A lone tryptophan sits in a strand of CpcD from Cyanophyceae, at a site where largely nonpolar strands meet loops rich in charged residues. This protein is our target, and the binder is a nanobody (VHH), with residues numbered sequentially along each chain.

The target: MQNSSKCTTSYKILTSPSQYQPCHIRVPDLNKPIAAIRSDGKYYSLFKITDDTQQAVQLIKRLSARGEETIITKTVKGYGIWVFEPEAIA

The starting binder: DVQLVESGGGLVQPGGSLRLSCVASGFKIELYLMGWVRQAPGKGLEWVSEIDVFGFTLYADSVKGRFAISRDNAKNTLYLQMNRLKPEDTAVYYCARGEHRRGRFNYAGQGTQVTVSS

Predicted starting complex, target first:
């Protein structure tokens, strides 16, 4: 269980749909369910989907600078950028 | 240059139907949270409906069962089918693009007027 908690980067890239599960979650500050993925027992809410690689790189840099734990998914539509929700309720 | 253009509003009798359209340019609607908000005369903005990137839809209680949000990604167009319209539905309806975490919409169009009156 060490590699994800000890990674020197604050993001992971997932290229296969089998590596995550789309879902909807609730978070304490919102009264509506939001789009998310589940991966390794953690929930990540959608920050942005973009087909622009340069935009994706810039967003990852900004999120990392803020200390956010992120997952990047790569699909035929482009890059999904997902941010860890520590208080998520599935 | 993000642009949202609403159409399909008009005058309709109570119990009638209208279909609103919103053509988007400068972005692909399938990649964003999209929705409809409305503003009745002299009132603030009221959230009506939204559709997320997974196609999941949500509705305000006041319109649930009467309104249906949908999209046509090939035409980059968002729709709101409004059935069994009531005088209380009278408002300017705006198409909106928002953050996926559903806290707020960031962009809205010019709006289209819907008037429900006998």
């Amino acid at each position: 269980m060490q590699n994800s908690s000890k990674c020197t980067t604050s993001y992971k890239i997932l290229t296969s749909p089998s590596q995550y599960q789309p879902c909807h979650i609730r978070v304490p500050d919102l009264n509506k369910p939001i789009a998310a993925i589940r991966s390794d027992g953690k929930y990540y809410s959608l920050f942005k989907i973009t087909d622009d690689t340069q935009q994706a790189v810039q967003l990852i840099k900004r999120l990392s600078a803020r200390g956010e734990e992120t997952i990047i998914t790569k699909t035929v539509k482009g890059y999904g950028i997902w941010v860890f929700e520590p208080e998520a309720i599935a | 240059d993000v642009q949202l253009v609403e159409s399909g509003g008009g005058l309709v009798q109570p119990g009638g139907s209208l279909r609103l359209s919103c053509v988007a340019s400068g972005f692909k609607i399938e990649l964003y949270l999209m929705g409809w908000v409305r503003q009745a005369p002299g009132k603030g903005l009221e959230w009506v409906s939204e559709i997320d990137v997974f196609g999941f839809t949500l509705y305000a209680d006041s319109v649930k069962g009467r309104f249906a949000i949908s999209r046509d990604n090939a035409k980059n167009t968002l729709y709101l089918q409004m059935n069994r319209l009531k005088p209380e539905d009278t408002a300017v309806y705006y198409c909106a693009r928002g953050e996926h975490r559903r806290g707020r919409f960031n962009y809205a169009g010019q709006g289209t007027q819907v008037t429900v009156s006998s």

The structures and every effect on binding are computed predictions, not measurements. Each step mutates the reference, meaning the best design so far, and is compared with it.

What does R101T do to the binder? Predicted binding is reduced. The arginine forms salt bridges with target D29 and E85 and rests against L30. Threonine instead lies along target S45, L46 and F47, hydrogen bonding to the backbone of L46 and F47, while binder R102 takes over target L30 and E85. This arrangement apparently does not make up for the long, charged side chain, so R101 stays.

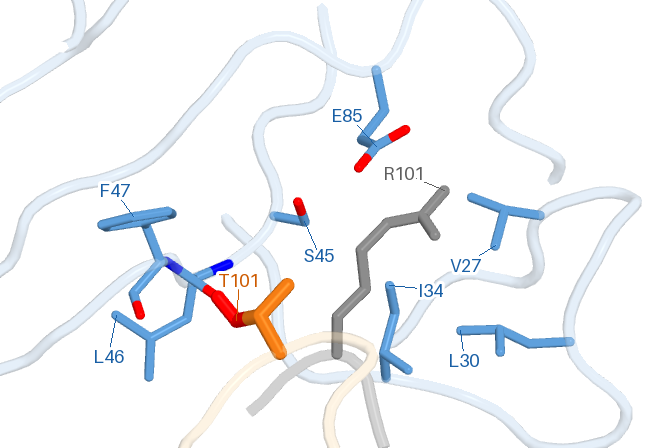
Binder R101T near target L30, S45, L46, F47 and E85, with the old side chain gray, the new one orange and the target's residues blue. The close-ups each come from a single predicted structure, whose polar contacts are dashed; the discussion ignores those that don't recur across predictions.

How does the binder respond to F56G? The predicted effect is strongly negative. Phenylalanine lies against target H24 and P33, and with glycine there the binder cannot be placed on the target with confidence. Losing the ring's surface probably matters, as may glycine's added flexibility.

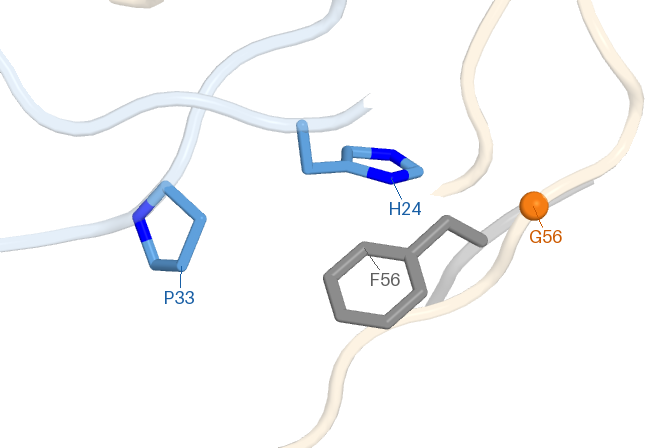
Binder F56G beside target H24 and P33.

What about Y32I together with F56W? The pair is predicted to weaken binding. Binder Y32 only grazes target K48, and isoleucine finds no lasting partner. Tryptophan at 56 keeps target H24 but loses P33. Elsewhere, binder H100, R101 and R102 gain contacts with target F47, V83 and V27, respectively. The lost proline contact may contribute, but the mutations cannot be judged separately, and neither is kept.

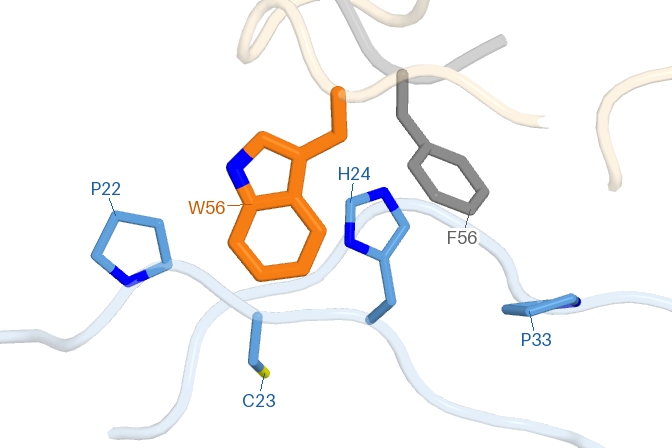
Binder F56W with target P22, C23, H24 and P33.

Where does F54D take the design? Predicted affinity is much lower. Binder F54 nestles among target P22, H24, A35 and the lone tryptophan, W82, whereas the aspartate variant has no reliable bound position. A short, charged group is likely a poor substitute for a ring on this mostly nonpolar patch.

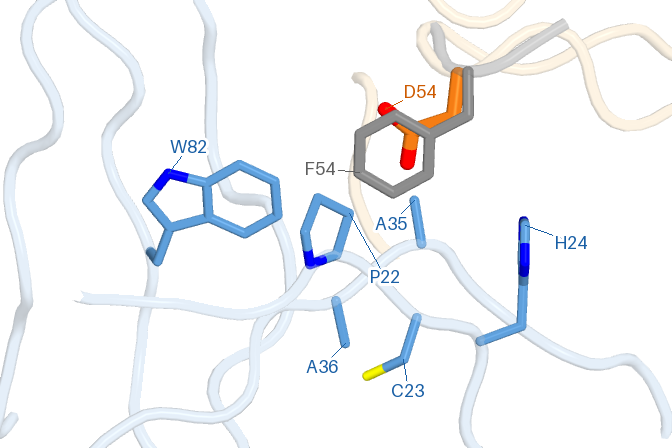
Binder F54D, laid onto the earlier design's pose, among target P22, H24, A35 and W82.

What follows from E30G in the binder? It is predicted to diminish binding. Glutamate leans on target K77. Glycine reaches that lysine through a backbone hydrogen bond, and binder L31 now touches it too. The cost may come from removing a negative charge near the lysine or from loosening the loop. E30 stays.

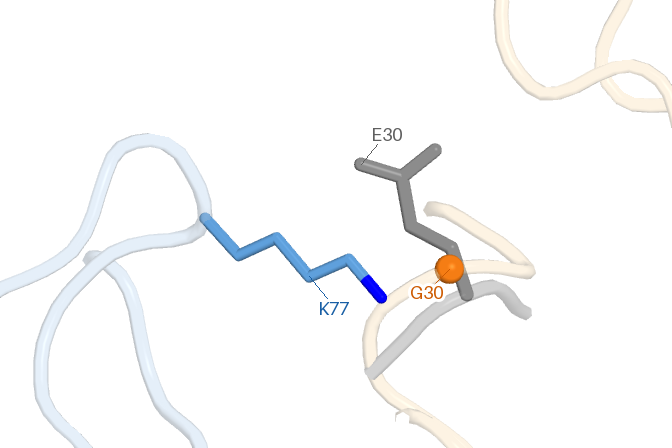
Binder E30G next to target K77.

How does a small, neutral residue fare in F54S? Predicted binding is sharply reduced. The ring that meets target P22, H24, A35 and W82 is gone, and the binder's placement becomes uncertain. Since serine is uncharged, the aspartate result probably reflects more than charge.

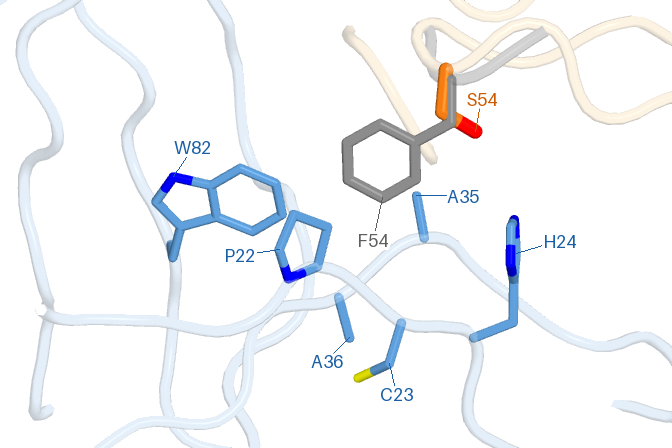
Binder F54S, superimposed on the earlier design's pose, with target P22, H24, A35 and W82.

What happens when a side chain grows, as in L31W? Predicted binding is improved. Leucine touches target I49, while tryptophan extends across I49, T50 and D51. The salt bridge from binder K28 to target D51 is lost. The broader contact may outweigh that loss in this particular background, though it need not do so in others. W31 enters the reference.

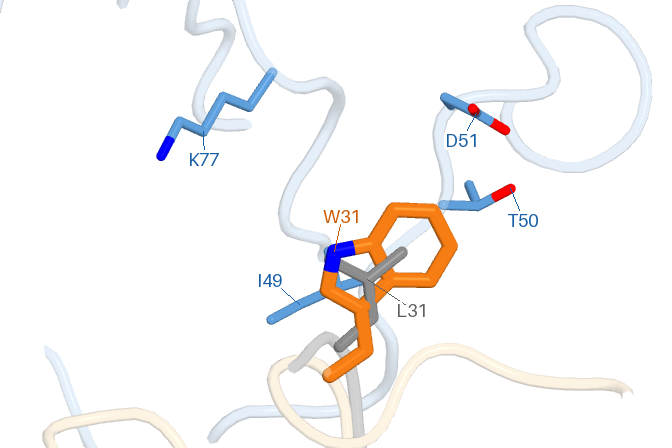
Binder L31W alongside target I49, T50, D51 and K77.

And a long, positive side chain, with F54K? This is predicted to weaken binding greatly. In the current reference, F54 contacts target P22, H24, A35, A36 and W82, but with lysine no dependable complex emerges. Its flexible chain and charged tip presumably cannot stand in for a flat, nonpolar ring.

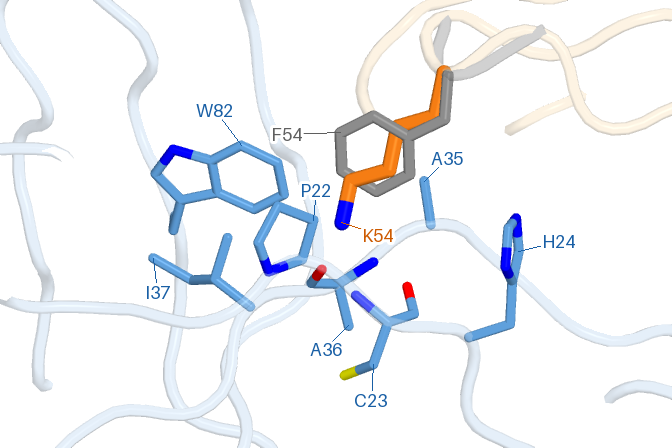
Binder F54K, laid onto the earlier design's pose, amid target P22, H24, A35, A36 and W82.

What comes of combining Y32E and F56Y? The predicted effect is positive, and both mutations are carried forward. Binder E32 only brushes target K48, as the tyrosine does before it, and Y56 retains the contacts with target H24 and P33. An acid near a lysine could help, but these unchanged contacts neither explain the gain nor tell us which mutation supplies it.

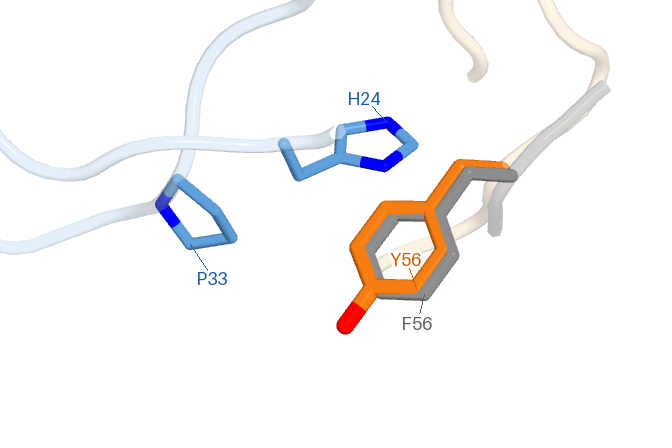
Binder F56Y beside target H24 and P33.

How do W31F and R101L act together? Predicted affinity is far lower. Phenylalanine at 31 preserves the contacts with target I49, T50 and D51. In this reference, R101 hydrogen bonds to target S45, lies against L46, F47 and V83, and pairs with E85, whereas leucine keeps only F47. Binder H100 shifts from target L46 to F47, and binder R102 picks up target D29 and L30. Losing the arginine is a plausible cause, although this step does not isolate it. Both mutations are dropped.

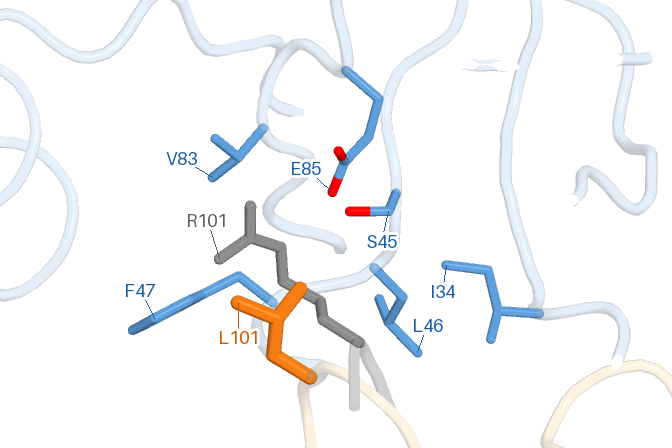
Binder R101L with target S45, L46, F47, V83 and E85.

What of the neighboring arginine, in R102T? This mutation is predicted to strengthen binding, and it joins the reference. R102 only skims target L30, and threonine makes similarly faint contact with target L30 and K32. Farther away, binder E30 gains a salt bridge to target K77. The local contacts offer no clear reason for the improvement.

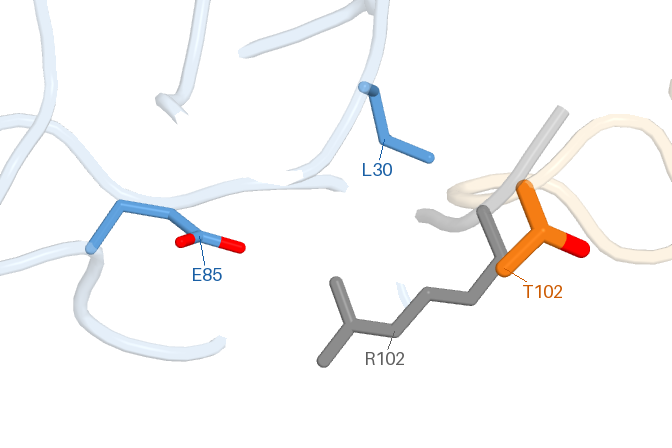
Binder R102T near target L30 and E85.

What if charges are reversed, with D52K and R101E? Predicted binding is greatly reduced. In the reference, D52 hydrogen bonds to target H24, while R101 forms salt bridges with target D29 and E85 and touches L30. The variant cannot be positioned reliably. Repulsion between E101 and the target's acids is a reasonable guess, but D52K may contribute as well.

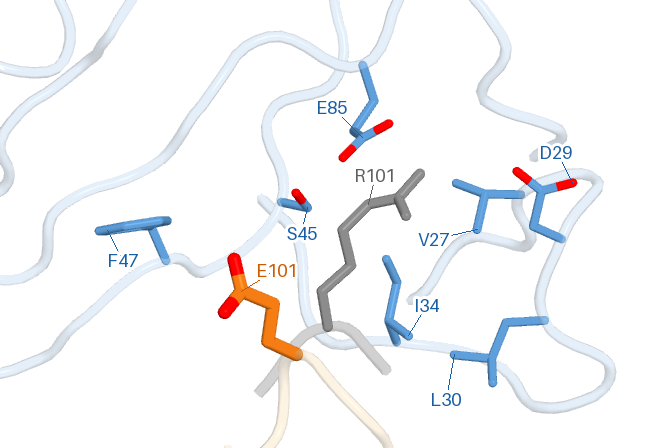
Binder R101E among target V27, D29, L30 and E85.

How does the binder fare with F54V and G103M? The predicted effect is large and negative. Valine scarcely reaches target H24, where phenylalanine engages P22, H24, A35 and W82. Methionine settles against target L30, K32 and I34, where glycine merely grazes K32. Binder W47 gains target K32, binder R101 trades target L30 for V27, and binder E30 loses its salt bridge. Loss of the ring would fit the other results at 54, though methionine's share is unknown. Neither mutation is kept.

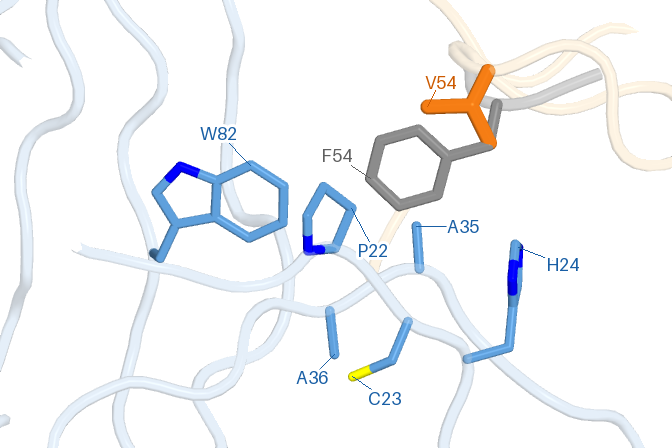
Binder F54V with target P22, H24, A35 and W82.

What does a smaller, polar residue do in W31N? Predicted binding is essentially unchanged. Asparagine holds on to target I49 but gives up T50 and D51, and the salt bridge between binder E30 and target K77 disappears. Those contacts seem dispensable here, and the reference keeps W31.

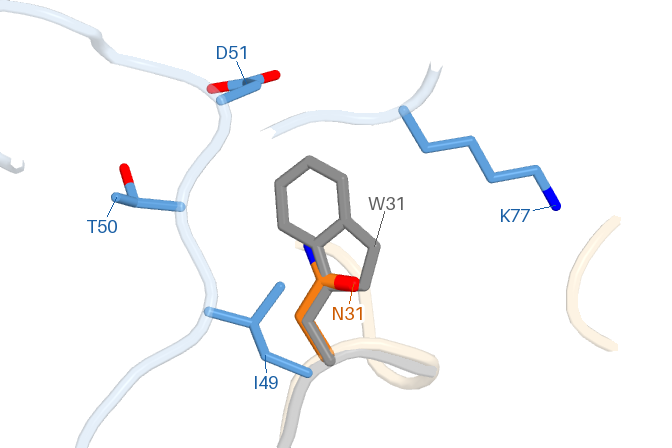
Binder W31N alongside target I49, T50, D51 and K77.

And a return to the starting residue, with W31L? Predicted affinity is about the same, so W31 again stays. Leucine touches target I49 and K77 rather than I49, T50 and D51. Binder K28 and E32 gain salt bridges with target D51 and K48, respectively, and binder T102 gains a backbone hydrogen bond to target K32, while binder E30 loses its salt bridge. These exchanges may balance out, suggesting that tryptophan's earlier advantage depends on the surrounding sequence.

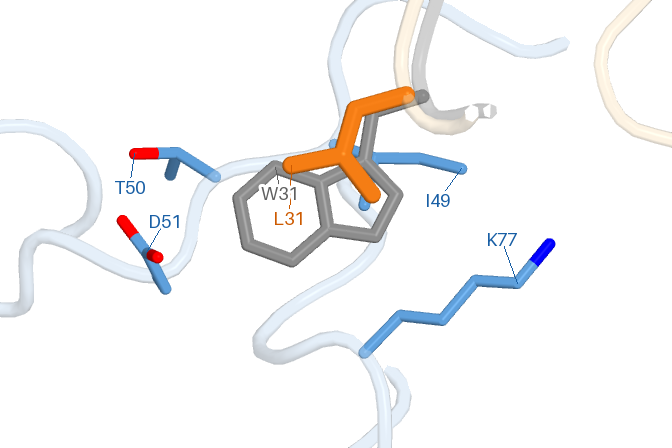
Binder W31L near target I49, T50, D51 and K77.

What happens when E30D shortens the binder's acid? The predicted effect is roughly neutral, and E30 is retained. The salt bridge to target K77 gives way to a backbone hydrogen bond. Glycine makes that same bond yet fares worse in the starting background, so a nearby negative charge or a less flexible backbone may matter more than the salt bridge itself.

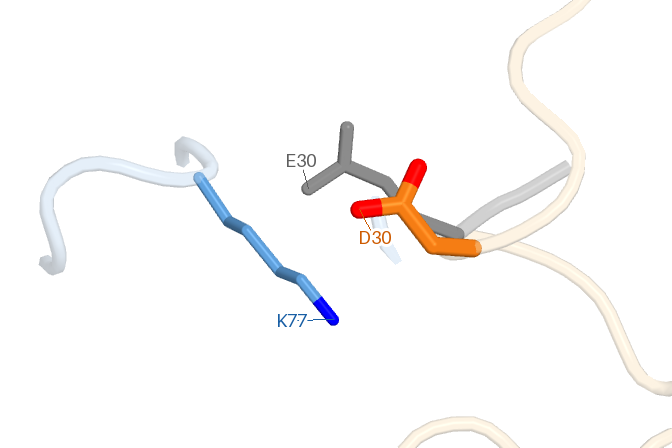
Binder E30D next to target K77.

The best design overall carries L31W, Y32E, F56Y and R102T, and its predicted binding is greatly improved over the start, with a confidently modelled interface.

Its sequence: DVQLVESGGGLVQPGGSLRLSCVASGFKIEWELMGWVRQAPGKGLEWVSEIDVFGYTLYADSVKGRFAISRDNAKNTLYLQMNRLKPEDTAVYYCARGEHRTGRFNYAGQGTQVTVSS

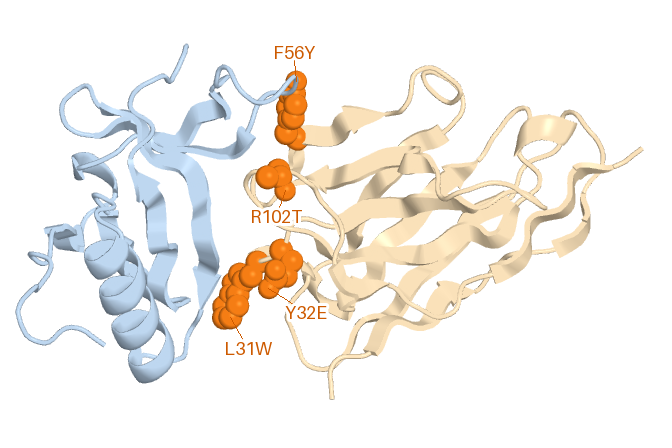
The whole final complex, with the target pale blue, the binder pale orange and the side chains that differ from the start as orange spheres.

So what does this target want from a binder? Most clearly, the predictions favor phenylalanine at binder position 54, against target P22, H24, A35 and W82. They also favor phenylalanine or tyrosine at binder 56, over target H24 and P33, and arginine at binder 101, within reach of target D29 and E85. Around these, binder E50 pairs with target K32, binder D52 hydrogen bonds to target H24, and binder V53, L58 and H100 add packing, though none of these is tested alone.

There is more freedom at binder 31, where tryptophan, leucine and asparagine all reach target I49 and perform similarly in the final background. Either acid serves at binder 30, and threonine is preferred to arginine at binder 102. The predictions argue against small or charged residues at binder 54, glycine at 30 or 56, and giving up the arginine at 101, even when new contacts appear in exchange.